User: A phenylalanine sits on a loop at the edge of the site on my target, a bacterial DUF3291 domain-containing protein.

Target: MVVTITSLKLRHLWGYFPLTYLALWVTLQVYKQKGFIKFKNTGFGYDHYTLTAWESEADMKSFSRTGAHVDAMKHAKKLAQEVRILTYKSNALPSWKEVKKLLAEKADRVVTF

Starting minibinder, 77 residues: MLSPSEKIAAVIVTFFVTHFIQDFVLMVIRERFENNEDYEEEYEELEELFEELFESITEAQVELLQQLLEALEEEEQ

Predicted complex (target, then binder):
Amino acid sequence: MVVTITSLKLRHLWGYFPLTYLALWVTLQVYKQKGFIKFKNTGFGYDHYTLTAWESEADMKSFSRTGAHVDAMKHAKKLAQEVRILTYKSNALPSWKEVKKLLAEKADRVVTF
Amino acid sequence: MLSPSEKIAAVIVTFFVTHFIQDFVLMVIRERFENNEDYEEEYEELEELFEELFESITEAQVELLQQLLEALEEEEQ
């Protein structure tokens, strides 16, 4: 199982609404994707977190190339002041406490805007 | 009788409302318990319970929205 976790820190609290709109489109597409296992998100205020789980890395990469995901990433730079991303293999889903710790310590990618 | 597009709009509005409620409830739980080591196990159980509940609601909303979108596309043929 391949797990991708992301944190997004909003520039402004009103960015919650367009972020939720993007989450809706991603949710609609991810449930149709081959190899999909799990999609969760959480957060309130500035800090928001997303978790996806896939049967293989190829399935995860196929989803990341979809139009909805590409469009979400383009809009994310307008909404976020910071994004952290980590992808790893695991047989268990992390708790949100573990997600926060992993992204603080082991993020593959940290982008500030 | 609501049109397909009116049903789609209603489901989308419902998604926004439930998504906010989900985020708010989990925020309240975290503020109540996350800084209290005495309740760490109870906090994890409660958080998991609500996440499972909200996930079930989201799955139902997504399934319904997908059915409505497919019905709308068939009408356009």
């Amino acid at each position: 199982m391949v797990v991708t976790i992301t944190s997004l820190k909003l520039r402004h609290l009103w960015g919650y609404f367009p972020l939720t709109y993007l989450a809706l489109w991603v949710t609609l597409q991810v449930y149709k994707q081959k190899g999909f296992i799990k999609f969760k998100n959480t957060g309130f205020g500035y800090d928001h977190y997303t978790l996806t789980a896939w049967e293989s890395e190829a399935d995860m990469k196929s989803f990341s190339r979809t139009g909805a995901h590409v469009d979400a990433m383009k809009h994310a730079k307008k909404l976020a002041q910071e994004v952290r991303i980590l992808t790893y293999k695991s047989n268990a889903l992390p708790s949100w406490k573990e997600v926060k710790k992993l992204l603080a310590e082991k993020a593959d990618r940290v982008v500030t805007f | 009788m609501l049109s397909p597009s009116e049903k789609i709009a209603a489901v989308i509005v419902t998604f926004f409302v439930t998504h906010f409620i989900q985020d708010f409830v989990l925020m309240v739980i975290r503020e109540r318990f996350e800084n209290n080591e005495d309740y760490e196990e109870e906090y994890e159980e409660l958080e998991e319970l609500f996440e499972e509940l909200f996930e079930s609601i989201t799955e139902a909303q997504v399934e319904l929205l997908q059915q409505l979108l497919e019905a709308l596309e068939e009408e356009e043929q």

How do they fit together?

Reply: Every structure and outcome here is a computed view of the interface, with no laboratory measurement behind it. That phenylalanine is the target's F44, contacted by F20, F24 and M27 on the binder's first helix. The second helix meets the target's L28, Y31, W96 and several lysines. Each candidate is compared with the template, the best design so far.

User: H19Q would impair predicted recognition of the target. True?

Reply: Not true; predicted recognition stays steady, and the template is unchanged. Like histidine, glutamine at this first-helix position rests against the target's T20. It adds a hydrogen bond to the target's N41, with no clear benefit.

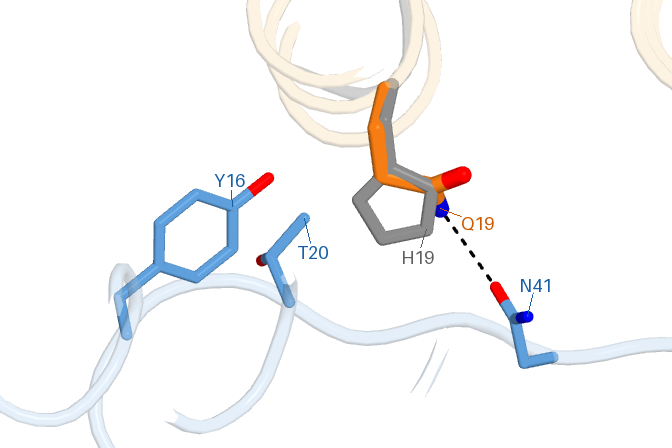
H19Q is shown with the old side chain in gray, the new one in orange, and the target's Y16, T20 and N41 in blue. In every panel, a dashed line is a polar contact in that particular model; only those that persist from model to model count as bonds in the text.

User: Does D23E sacrifice predicted binding strength?

Reply: Yes, predicted strength is sacrificed. The binder's D23 hydrogen-bonds to the target's Y16 and nestles against Y16 and G43. With glutamate, the binder cannot be placed reliably. The charge is the same, so the extra length may be the problem.

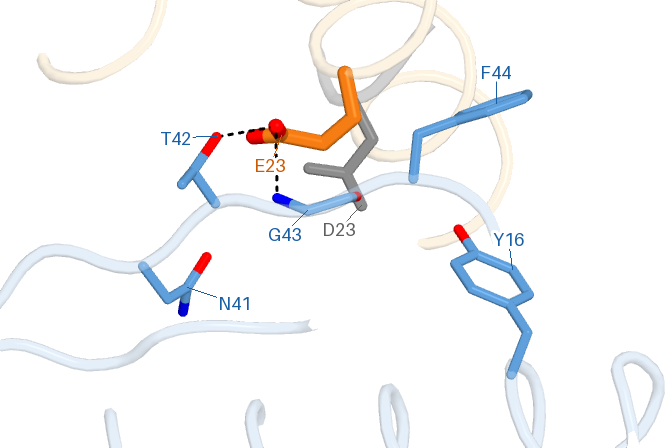
D23E is shown near the target's Y16, G43 and F44.

User: Would the E51P variant be expected to bind weaker than the template, or stronger?

Reply: Weaker, most likely. On the second helix, E51 forms a salt bridge with the target's K40 and a hydrogen bond with W96. Proline can make neither and tends to disrupt helices, which may explain why this candidate's placement is uncertain.

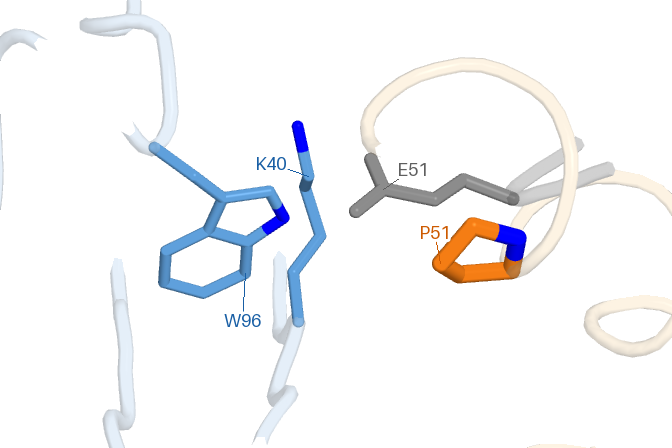
E51P is shown with the target's K40 and W96.

User: V62W would impair modelled recognition. True?

Reply: True, modelled recognition suffers. V62, on the second helix, lies against the target's Y31. Tryptophan yields no dependable binding arrangement, perhaps because its rigid double ring is too bulky here.

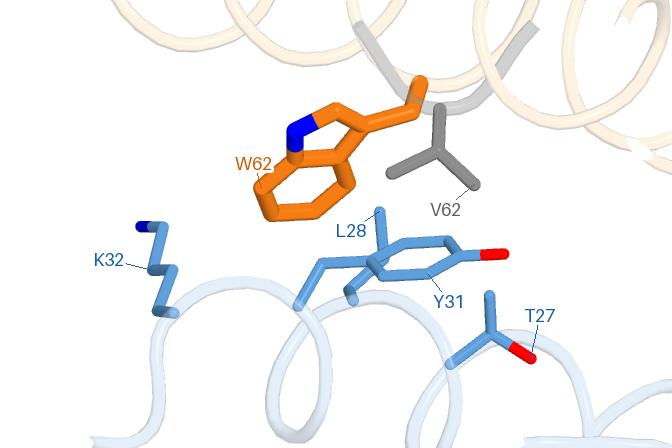
V62W is shown beside the target's T27, L28, Y31 and K32.

User: Does E47D cost any predicted strength?

Reply: No, predicted strength is preserved, and the template stays. The binder's E47 only grazes the target's W96, and the shorter aspartate makes no lasting contact. The binder's R30 also stops resting on the target's T42, at little apparent cost.

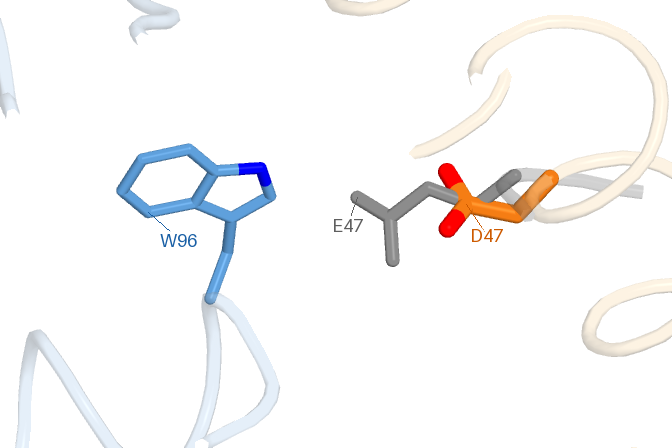
E47D is shown with the target's W96.

User: Is V62E expected to bind weaker than the template, or stronger?

Reply: Weaker, most likely. Valine's nonpolar contact with the target's Y31 gives way to an unresolved binding position. A carboxylate is probably hard to bury against this largely hydrophobic surface.

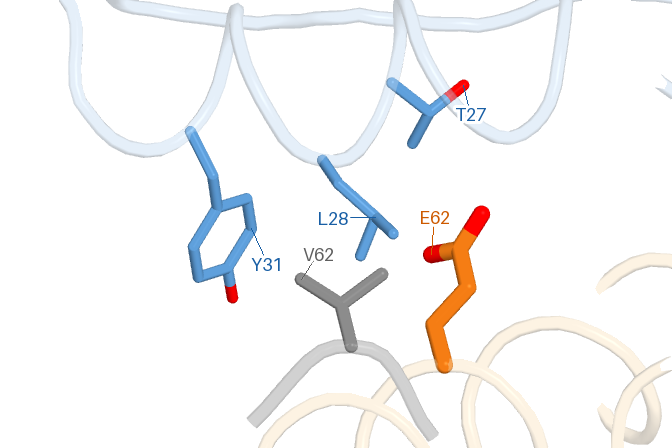
V62E is shown beside the target's T27, L28 and Y31.

User: Q22V would impair predicted recognition. True?

Reply: True, predicted recognition is impaired. Q22, on the first helix, only brushes the target's N41, yet valine leaves the binder's placement in doubt. So slight a contact hardly explains that; valine's poor helix-forming tendency might contribute.

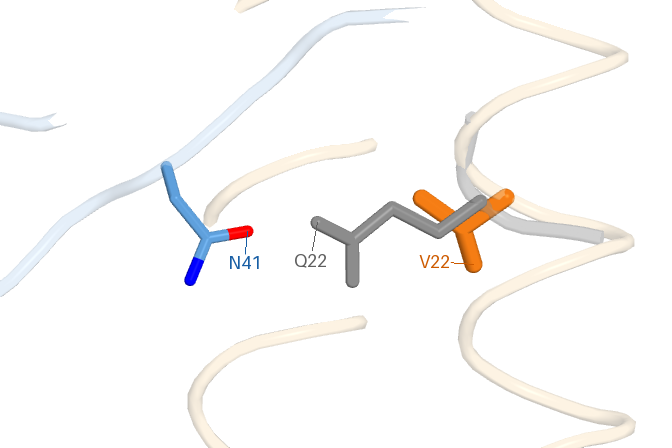
Q22V is shown with the target's N41.

User: Does M27P sacrifice computed strength?

Reply: Yes, computed strength falls. The binder's M27 leans on the target's F44, and with proline no convincing complex emerges. The replacement removes a flexible hydrophobic partner for that ring and probably distorts the first helix.

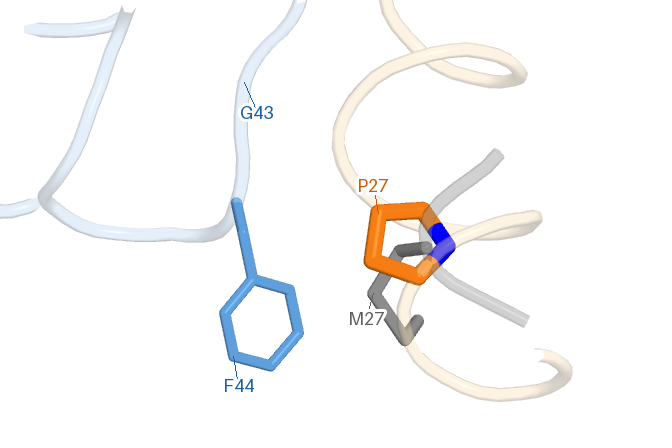
M27P is shown near the target's G43 and F44.

User: Would E51D be predicted to bind weaker, or stronger?

Reply: Probably neither; the two are roughly equal, so the template stands. Aspartate keeps both the salt bridge to the target's K40 and the hydrogen bond to W96, while the binder's E47 settles against W96. The carboxylate seems to matter more than its reach.

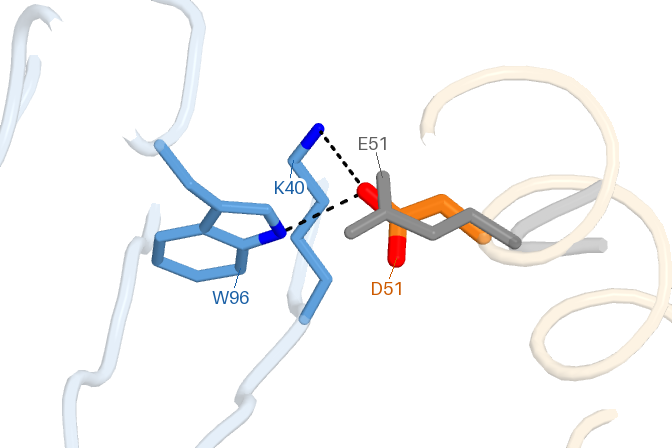
E51D is shown with the target's K40 and W96.

User: E47K would impair modelled recognition. True?

Reply: True, modelled recognition declines. Glutamate's faint contact with the target's W96 does not explain why lysine leaves the docking uncertain. Since aspartate is tolerated, charge is a plausible cause: the target carries K97 right after W96.

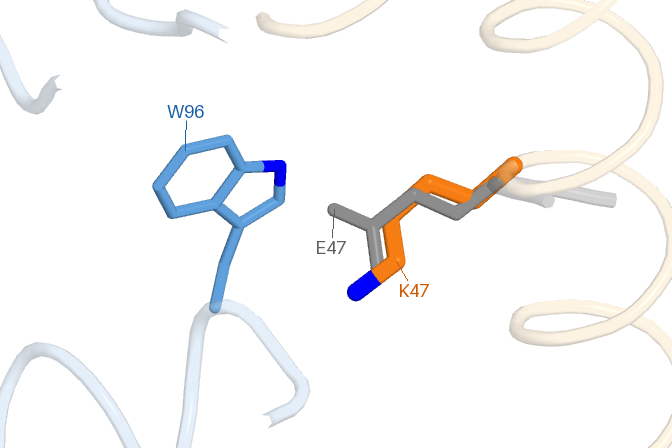
E47K is shown with the target's W96.

User: Does Y43N sacrifice predicted strength?

Reply: Yes, predicted strength drops. The binder's Y43, on the second helix, has no persistent contact with the target, yet the asparagine candidate finds no reliable placement. The contacts offer no explanation, though tyrosine may support the binder's own fold.

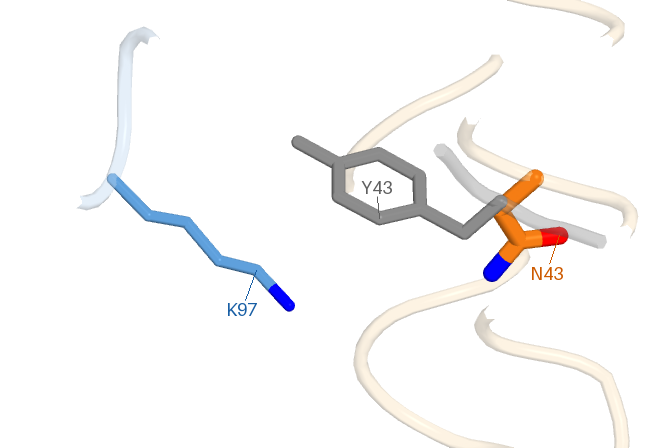
Y43N is shown with the target's K97.

User: Should the V62Y variant bind weaker than the template in the predictions, or stronger?

Reply: Weaker, most likely. Valine fits against the target's Y31, whereas tyrosine gives no trustworthy arrangement. Together with tryptophan, this suggests that large aromatic rings suit the spot poorly.

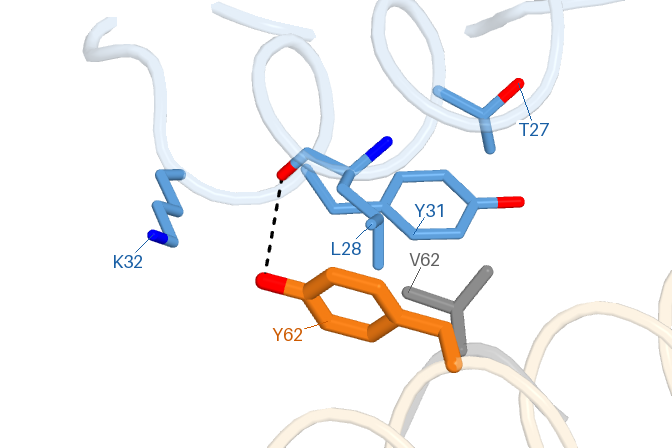
V62Y is shown beside the target's T27, L28, Y31 and K32.

User: V62M would impair predicted recognition. True?

Reply: Not true; predicted recognition improves greatly, and this candidate becomes the template. Where valine reaches only the target's Y31, methionine reaches L24, T27, L28 and Y31. The binder's F15 and F16 also gain contacts with the target's T20 and F17, respectively. A slender, flexible, nonpolar chain apparently follows this helical surface in a way that rings and a carboxylate cannot.

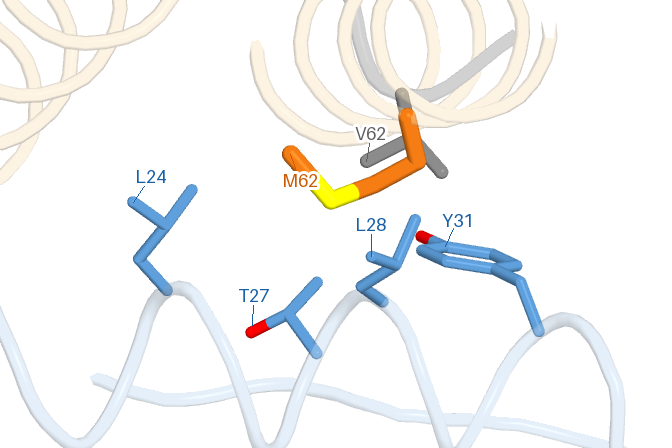
V62M is shown with the target's L24, T27, L28 and Y31.

User: Does H19W sacrifice modelled strength?

Reply: Yes, modelled strength falls sharply. Histidine rests on the target's T20, while tryptophan spreads over T20, A23 and N41, so touching more residues is no guarantee of a better fit. Since glutamine is tolerated, the position may need a modest, polar side chain.

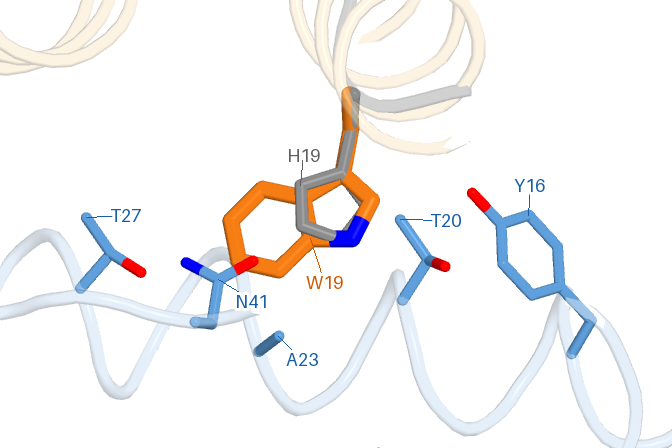
H19W is shown among the target's Y16, T20, A23, T27 and N41.

User: Would E59K be expected to bind weaker than the template, or stronger?

Reply: Stronger, most likely, and it joins V62M in the template. On the second helix, glutamate lies against the target's Y31, which lysine only skims. However, the binder's Q66 gains a hydrogen bond to the target's K32. The benefit may be indirect, since lysine's own contact does not account for it.

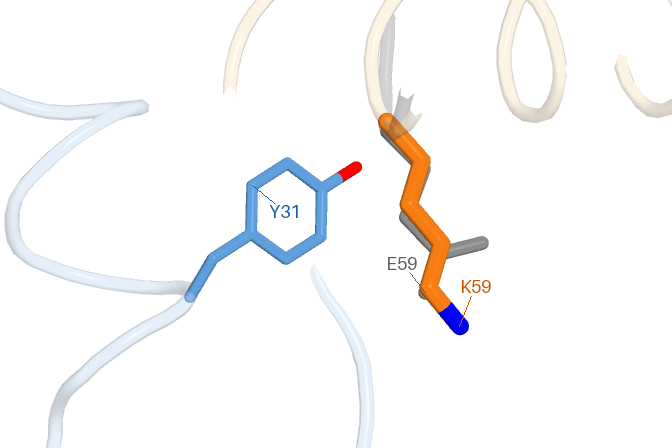
E59K is shown with the target's Y31.

User: E44D would impair computed recognition. True?

Reply: Not true; computed recognition holds steady, and the template is kept. The binder's E44 has no stable partner on the target, and aspartate scarcely reaches the target's K97. The binder's D23 loses its packing against the target's Y16 without evident harm. Either acid seems acceptable at this peripheral position.

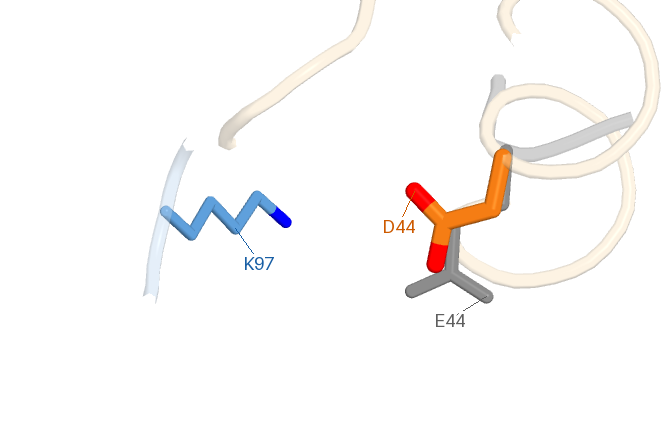
E44D is shown with the target's K97.

User: Does E51I sacrifice predicted strength?

Reply: Yes, a great deal of predicted strength is lost. Isoleucine makes only glancing contact with the target's K40 and W96, so glutamate's salt bridge and hydrogen bond are gone. The binder's R30 also loses its packing on the target's T42. With aspartate tolerated and proline unfavorable, this points to a need for an acid.

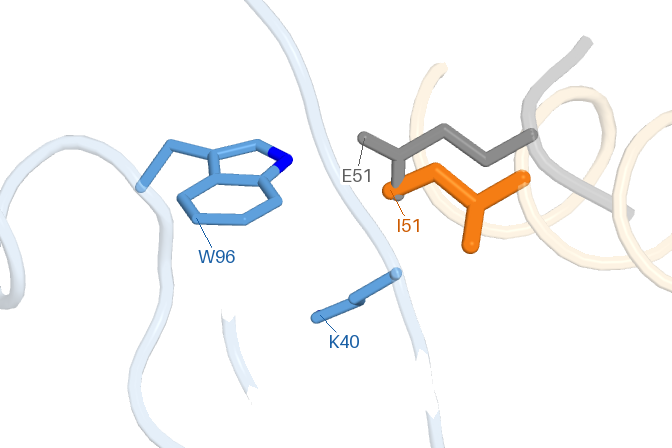
E51I is shown with the target's K40 and W96.

User: Would F16M be predicted to bind weaker than the template, or stronger?

Reply: Stronger, most likely, so it is carried forward. On the first helix, phenylalanine covers the target's T20 and Y21, and has met F17 since V62M; methionine contacts all three. The binder's I12 gains the target's Y21, and its H19 gains hydrogen bonds to the target's N41 and, through backbone, Y16. The binder's M62 loses the target's L24. A more pliable side chain may let the helix seat better.

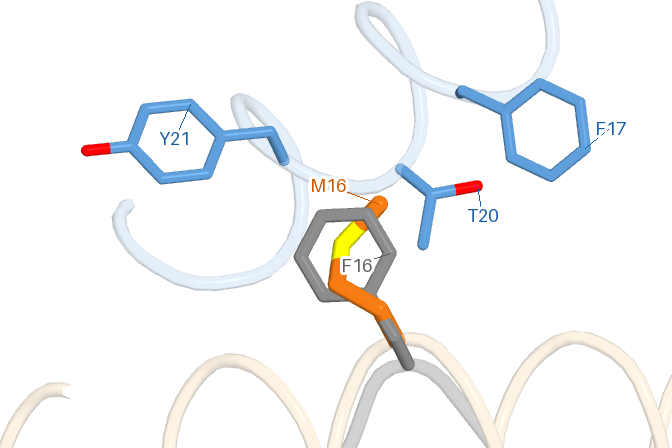
F16M is shown with the target's F17, T20 and Y21.

User: Which design comes out best, and what does this target want?

Reply: The best is F16M/E59K/V62M, with a confidently modelled interface and far better predicted binding than the start.

Best design: MLSPSEKIAAVIVTFMVTHFIQDFVLMVIRERFENNEDYEEEYEELEELFEELFESITKAQMELLQQLLEALEEEEQ

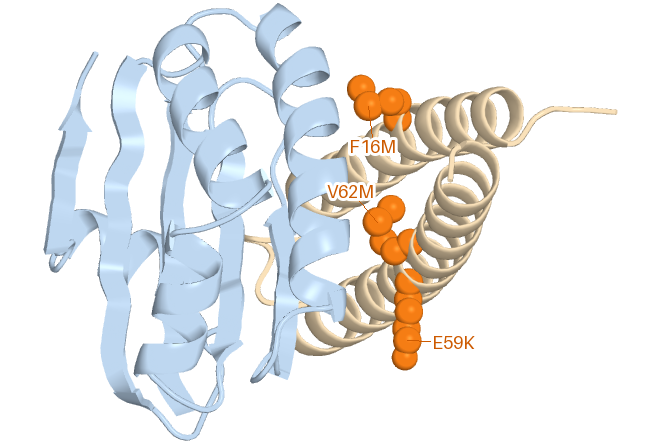
The whole final complex is shown with the target in pale blue, the binder in pale orange, and side chains that differ from the start as orange spheres.

The predictions favor flexible, nonpolar side chains along the target's helix: methionine at binder position 62 against T27, L28 and Y31, and at binder position 16 against F17, T20 and Y21. The binder's I12, F15 and L65 extend that surface, while its F20, F24 and M27 gather around the target's F44, though of these only M27 is tested.

Among polar positions, they favor an acid at binder position 51 for the target's K40 and W96, a short aspartate at 23 for the target's Y16, histidine or glutamine at 19, and lysine over glutamate at 59.

They disfavor large rings or an acid at binder position 62, tryptophan at 19, glutamate at 23, lysine at 47, isoleucine at 51, and proline at 27 or 51. They also favor keeping the binder's Q22 and Y43, although these make little or no contact with the target.